Biochemist: Which surface of the target does the binder cover?

Structural biologist: A mostly helical patch, with a hydrophobic center and charged edges, on a Clostridium Na-translocating system protein of the MpsC family. All structures and outcomes here are computed predictions about the interface, not measurements.

Biochemist: The target sequence is: MCILGKEMNYIVESCISGIIKKSMGRGPEKTKVDIKEGNINIYIKGILSQIEKTALQKEKNYERVKFFRQGLTPILTKEIEEEISEILSKQVHITFNNENIHENYMEMVLKII

The starting minibinder, 68 residues long, is: MSRKERLRRYVEKVIEKLNDLFEDVKEDIEKIEDEEERERLMKLYRVQLIYKPRIIKRLEEAVEKAED

Co-folded model of the target and the binder:
Amino acid sequence: MCILGKEMNYIVESCISGIIKKSMGRGPEKTKVDIKEGNINIYIKGILSQIEKTALQKEKNYERVKFFRQGLTPILTKEIEEEISEILSKQVHITFNNENIHENYMEMVLKII
Amino acid sequence: MSRKERLRRYVEKVIEKLNDLFEDVKEDIEKIEDEEERERLMKLYRVQLIYKPRIIKRLEEAVEKAED
Repeated sequence: MCILGKEMNYIVESCISGIIKKSMGRGPEKTKVDIKEGNINIYIKGILSQIEKTALQKEKNYERVKFFRQGLTPILTKEIEEEISEILSKQVHITFNNENIHENYMEMVLKII
Repeated sequence: MSRKERLRRYVEKVIEKLNDLFEDVKEDIEKIEDEEERERLMKLYRVQLIYKPRIIKRLEEAVEKAED
């Protein structure tokens, strides 16, 4: 499938937001995708569920949320990777992933193989 | 211990942390004196409670897909 770059960014953004909404019950505040030849740059603001945001109001819950996210996030990012590969009809691989629970965002970079 | 059994034990801890978070949040909401605020937060909590078993199922599926 050959889709113009700007529209492809929006399709991938919508897909990612849907994955997060399906899993967490609420979509992210913002999903920004920038597909450049060879790389896909992803920024997602508002990744935490309401339970996590409420829990993080207490210091004692930071390690609980962090541990939970360390278990959950690879499942979400693998699904994101698989769906992007399907949308682009190309193999992709995550080369960078940083989840910042304190600032409530995640960034990813995927390489198109 | 197999790789799959290690993952299962890890996922069990992940689920335990999720349960702890839900219980702690619920307790805090129940202590709120302002009835309007308590009710508002409890409605949000109940929506999230619908998603808890879905999250747990995805974690458990990841274990089942793992190879020894």

We begin with Q to N at position 48 and Y to I at position 51, both in the binder's second helix. What happens?

Structural biologist: Q48 lies against target Q50 and I51, and Y51 against target M24 and G25. Predicted affinity is much lower. Both replacements keep those neighbors, and N48 adds a backbone hydrogen bond, so the contacts leave the drop unexplained.

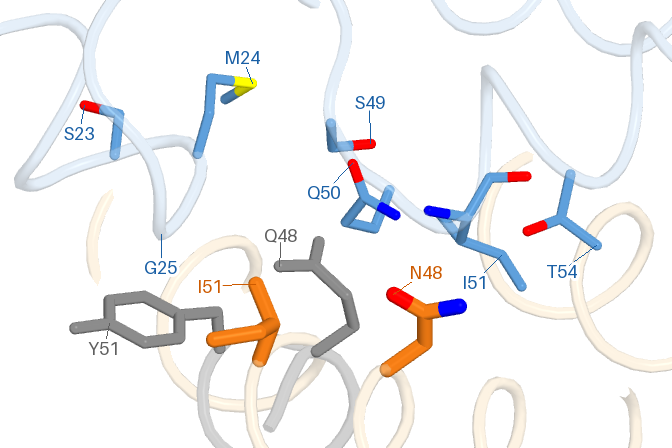
Q to N at position 48 and Y to I at position 51, with old side chains gray, new ones orange, and target residues, including M24, G25, Q50 and I51, blue. Each close-up shows one of several predicted models, with close polar atoms joined by dashes; the text goes by what most predictions agree on, which may be fewer bonds.

Biochemist: And D to L at position 20, with A to E at position 62?

Structural biologist: D20, in the first helix, touches target R64; A62, in the second, touches target I75. The pair is predicted to improve binding and becomes the current lead. The partners stay the same. Leucine may suit the arginine's aliphatic stem, but either edit could be responsible.

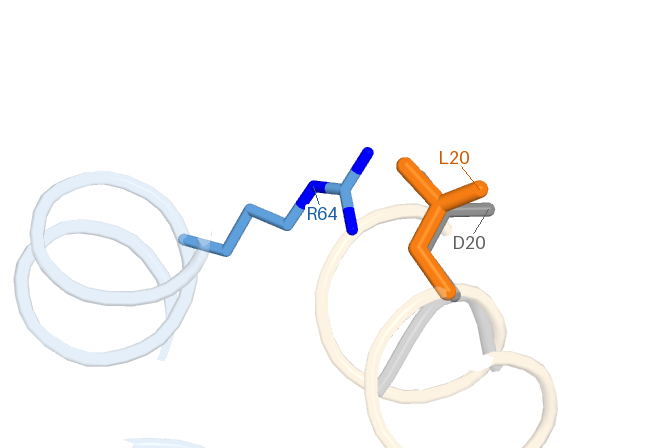
D to L at position 20, beside target R64.

Biochemist: What about L to M at position 20 and R to F at position 58?

Structural biologist: L20 meets target R64, and R58 forms a salt bridge with target E79. This variant is a poorer predicted binder. M20 keeps its partner, while F58 reaches target S23, L72, I75 and L76. That packing may not repay the lost charge pair.

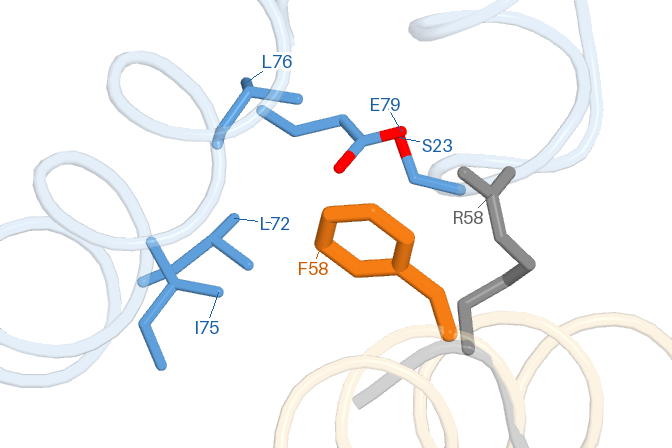
R to F at position 58, overlaid near target S23, L72, I75 and E79.

Biochemist: Next is K to E at position 13, with Q to F at position 48.

Structural biologist: K13 rests on target F67, and Q48 on target Q50 and I51. The edits are expected to hurt. The binder shifts, F48 turns toward target M24 and F68, and E13 sits near target E63. Bulk and charge repulsion are both plausible causes.

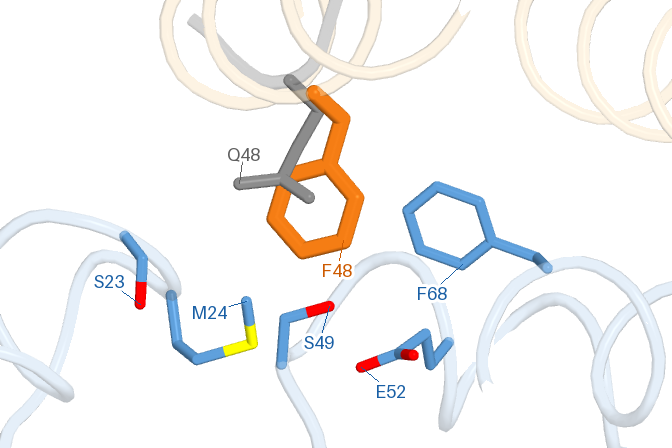
Q to F at position 48, overlaid near target M24, S49, E52 and F68.

Biochemist: How do Y to K at position 10 and F to R at position 22 fare?

Structural biologist: Y10 touches target F67 and G71, hydrogen bonding to the glycine's backbone; F22 touches target I51. They are predicted to impair binding severely. No reliable placement emerges, perhaps because charges replace rings at hydrophobic sites.

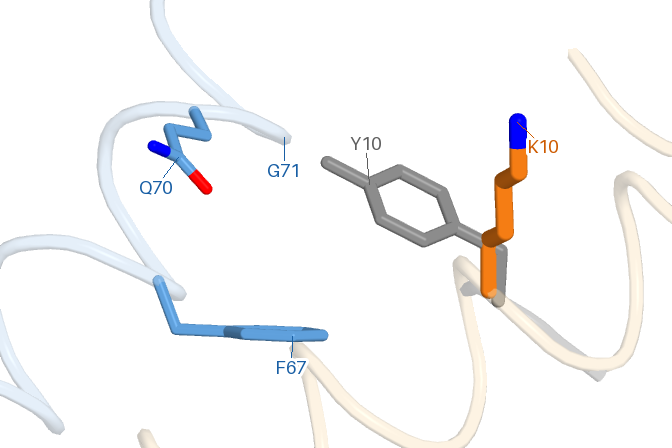
Y to K at position 10, overlaid near target F67, Q70 and G71.

Biochemist: And D to N at position 24, with Y to A at position 51?

Structural biologist: D24 makes salt bridges with target K58 and K60 and a hydrogen bond to target N61; Y51 covers target M24 and G25. Predicted affinity is far lower. The binder moves, N24 meets target R64 instead, and A51 has no lasting contact. Losing both charge and ring probably loosens the fit.

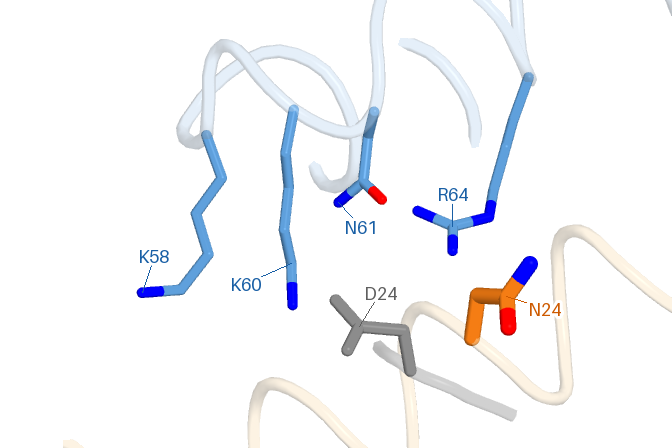
D to N at position 24, with target K58, K60, N61 and R64.

Biochemist: What of Q to V at position 48 and I to A at position 55?

Structural biologist: Q48 adjoins target Q50 and I51, and I55 adjoins target M24 and F68. This is expected to hurt. Both smaller side chains touch target F68 in a shifted pose, and binder Y10 loses its backbone hydrogen bond. The binder may be resettling to fill the vacated space.

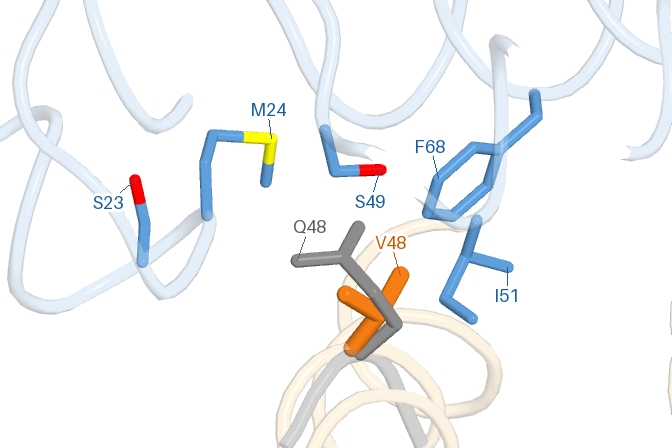
Q to V at position 48, overlaid near target I51 and F68.

Biochemist: Then Q to D at position 48 and R to K at position 58?

Structural biologist: Q48 again starts against target Q50 and I51, with R58 paired to target E79. The result is a better predicted binder and becomes the current lead. D48 hydrogen bonds to the backbone of target Q50 and I51, plausibly capping the start of their helix, where free amides welcome an acid. Binder K58 keeps the salt bridge and touches target S23, so it may share the credit.

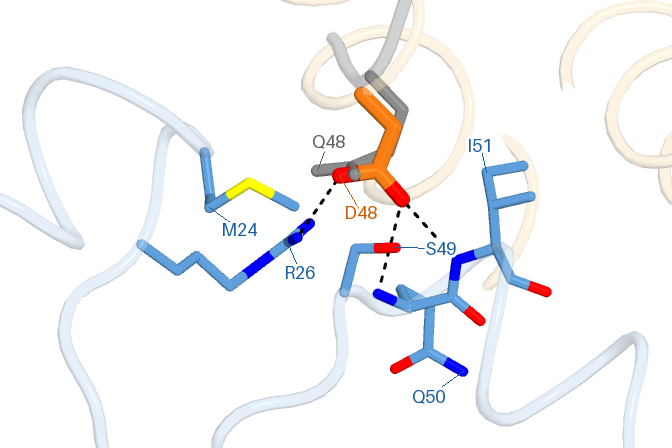
Q to D at position 48, with target S49, Q50 and I51.

Biochemist: What follows from K to M at position 17 and D to N at position 68?

Structural biologist: K17 lies along target R64 and F67; D68, at the binder's tail, has no consistent partner. Predicted affinity is about the same. M17 keeps both neighbors and N68 stays free, suggesting that position 17 mainly supplies a carbon chain.

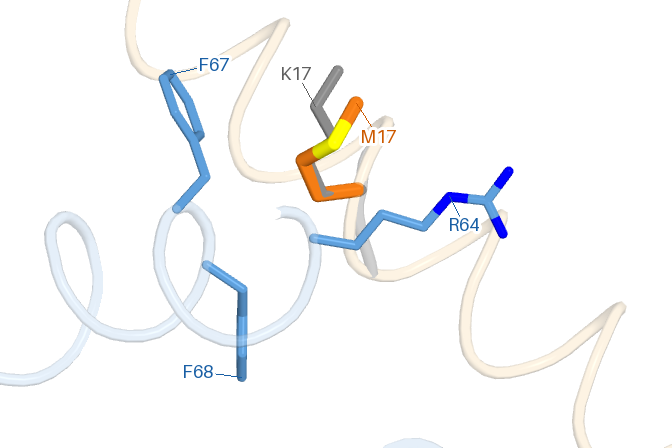
K to M at position 17, with target R64, F67 and F68.

Biochemist: And L to Y at position 18, with L to F at position 41?

Structural biologist: L18 contacts target F68, while L41 only grazes target Q50. Predicted binding hardly changes. Y18 still meets that phenylalanine and F41 makes no stable contact, so the rings seem tolerated without adding anything.

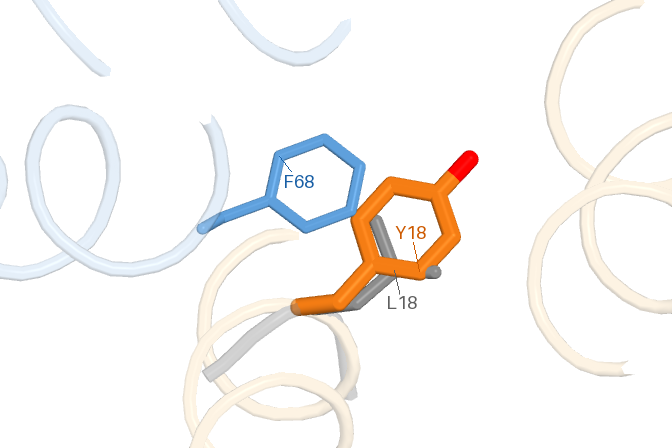
L to Y at position 18, beside target F68.

Biochemist: Now Y to G at position 51 and K to P at position 58?

Structural biologist: Y51 covers target M24 and G25; binder K58 engages target S23 and E79. These edits are expected to hurt badly. The binder's position becomes uncertain. Glycine and proline remove those side-chain contacts and may also destabilize the second helix.

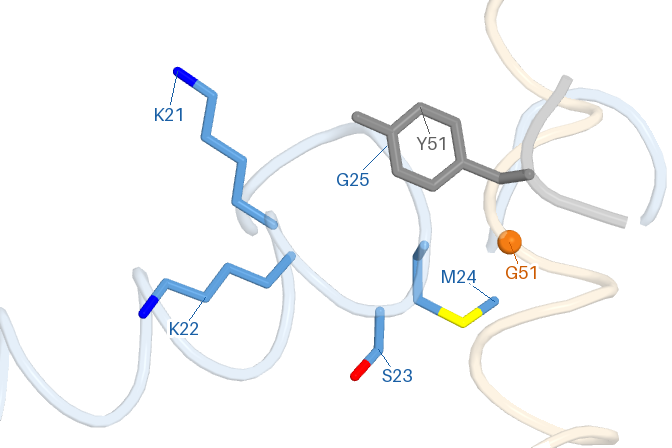
Y to G at position 51, overlaid near target S23, M24 and G25.

Biochemist: How about D to E at position 28 and Y to L at position 45?

Structural biologist: D28 pairs with target K58, and Y45 touches target I51. The variant is a comparable predicted binder. E28 retains the salt bridge and L45 meets target Q50 and I51, so each apparently does its predecessor's job.

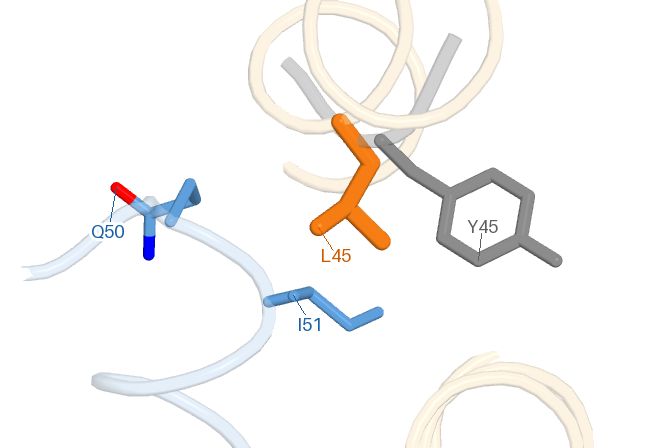
Y to L at position 45, with target Q50 and I51.

Biochemist: And D to K at position 24, with L to A at position 59?

Structural biologist: D24 engages target K58, K60 and N61, and L59 leans on target I75. Together they are predicted to impair binding sharply. K24 sits near the like charge of target R64, A59 scarcely reaches the isoleucine, and several contacts with target F67 disappear. Repulsion and lost packing probably combine.

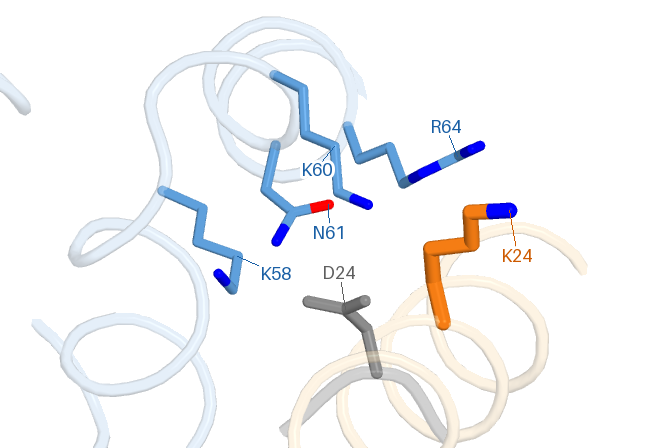
D to K at position 24, with target K58, K60, N61 and R64.

Biochemist: What about D to E at position 48 and L to W at position 59?

Structural biologist: D48 bonds to the backbone of target Q50 and I51, while L59 contacts target I75. Predicted affinity is lower. In a shifted pose, E48 trades those bonds for one to target S49 and nears the acidic target E52. W59 finds no regular partner, so it may fit poorly.

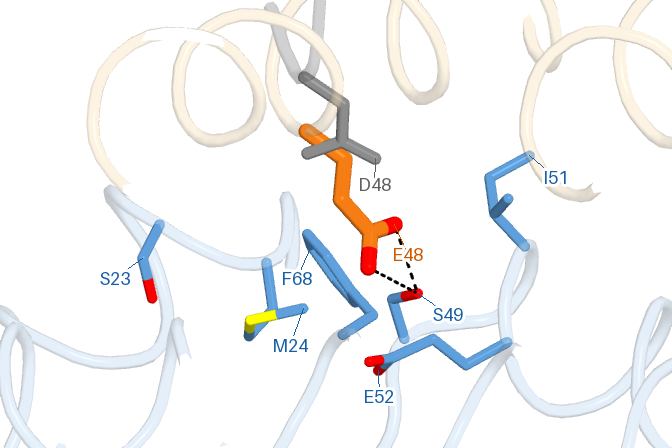
D to E at position 48, overlaid near target M24, S49, E52 and F68.

Biochemist: And L to M at position 41, with D to E at position 48?

Structural biologist: L41 brushes target Q50, and D48 holds the backbone of target Q50 and I51. This round is expected to make little difference. M41 stays peripheral, and E48 keeps the backbone bonds while adding one to target S49. Glutamate can evidently fit, which points to tryptophan as the previous round's likelier problem.

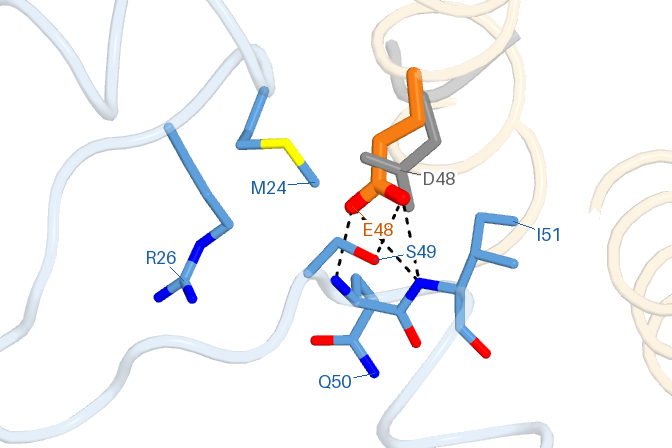
D to E at position 48, with target S49, Q50 and I51.

Biochemist: What comes of D to N at position 24 and L to V at position 59?

Structural biologist: D24 pairs with target K58 and K60 and bonds to target N61; L59 meets target I75. This is a poorer predicted binder. N24 keeps only the hydrogen bond, and V59 still touches the isoleucine. The missing salt bridges are a likely cause, though the shorter valine may contribute.

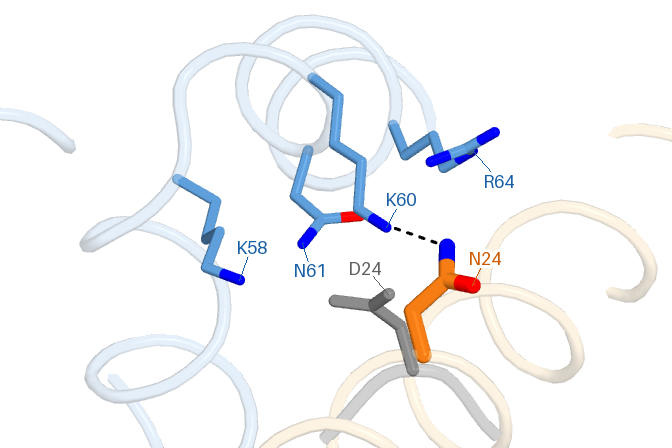
D to N at position 24, with target K58, K60 and N61.

Biochemist: And Y to F at position 10, with L to E at position 44?

Structural biologist: Y10 touches target F67 and bonds to the backbone of target G71; L44 touches target Q50. Predicted affinity is essentially unchanged. F10 loses the bond but keeps the packing, and E44 gains a salt bridge with target R26. The hydroxyl may be dispensable, or the effects may cancel.

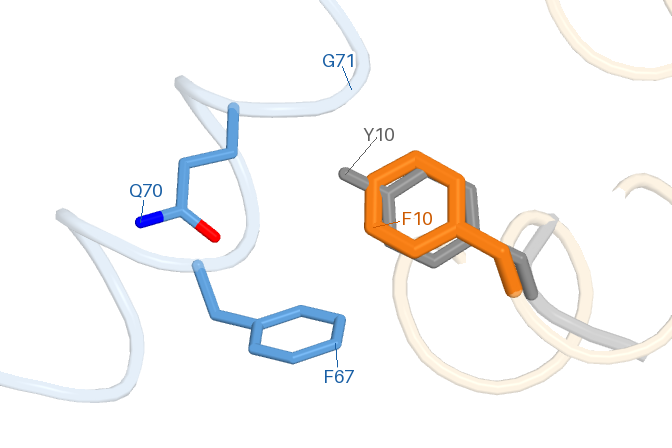
Y to F at position 10, with target F67, Q70 and G71.

Biochemist: Which design comes out best?

Structural biologist: The current lead, which carries D to L at position 20, Q to D at position 48, R to K at position 58 and A to E at position 62. It is a far better predicted binder than the start, with a confidently modelled interface.

Its sequence is: MSRKERLRRYVEKVIEKLNLLFEDVKEDIEKIEDEEERERLMKLYRVDLIYKPRIIKKLEEEVEKAED

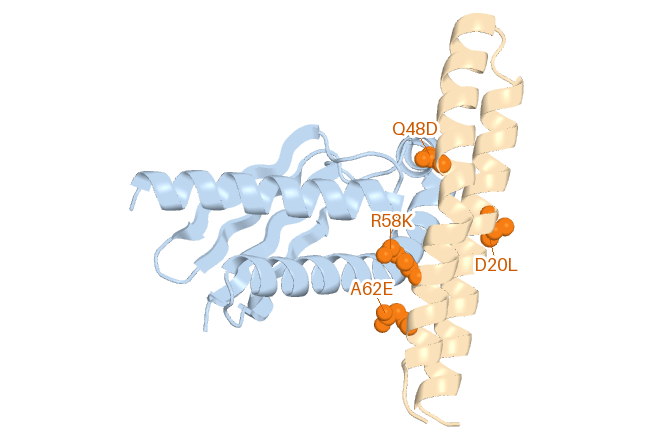
The final complex, with the target pale blue, the binder pale orange, and side chains that differ from the start as orange spheres.

Biochemist: So what does this target want from a binder?

Structural biologist: The predictions favor hydrophobic cover from binder Y10, V14, L18, I55 and L59 over target F67, F68, G71 and I75, with F22 and V25 on target I51 and Y51 over target M24 and G25. Around that, they favor leucine at position 20, acids at 24 and 28 facing the target's lysines, an acid at 48 for the backbone of target Q50 and I51, and a positive charge at 58 facing target E79. Positions 17, 18, 41, 44 and 45 look more forgiving.

Since the edits come in pairs, blame is tentative. Still, the predictions argue against replacing binder Y51 or L59, removing the charge at 24 or 58, putting hydrophobic residues at 48, swapping the rings at 10 and 22 for charges, and placing glycine or proline within the second helix.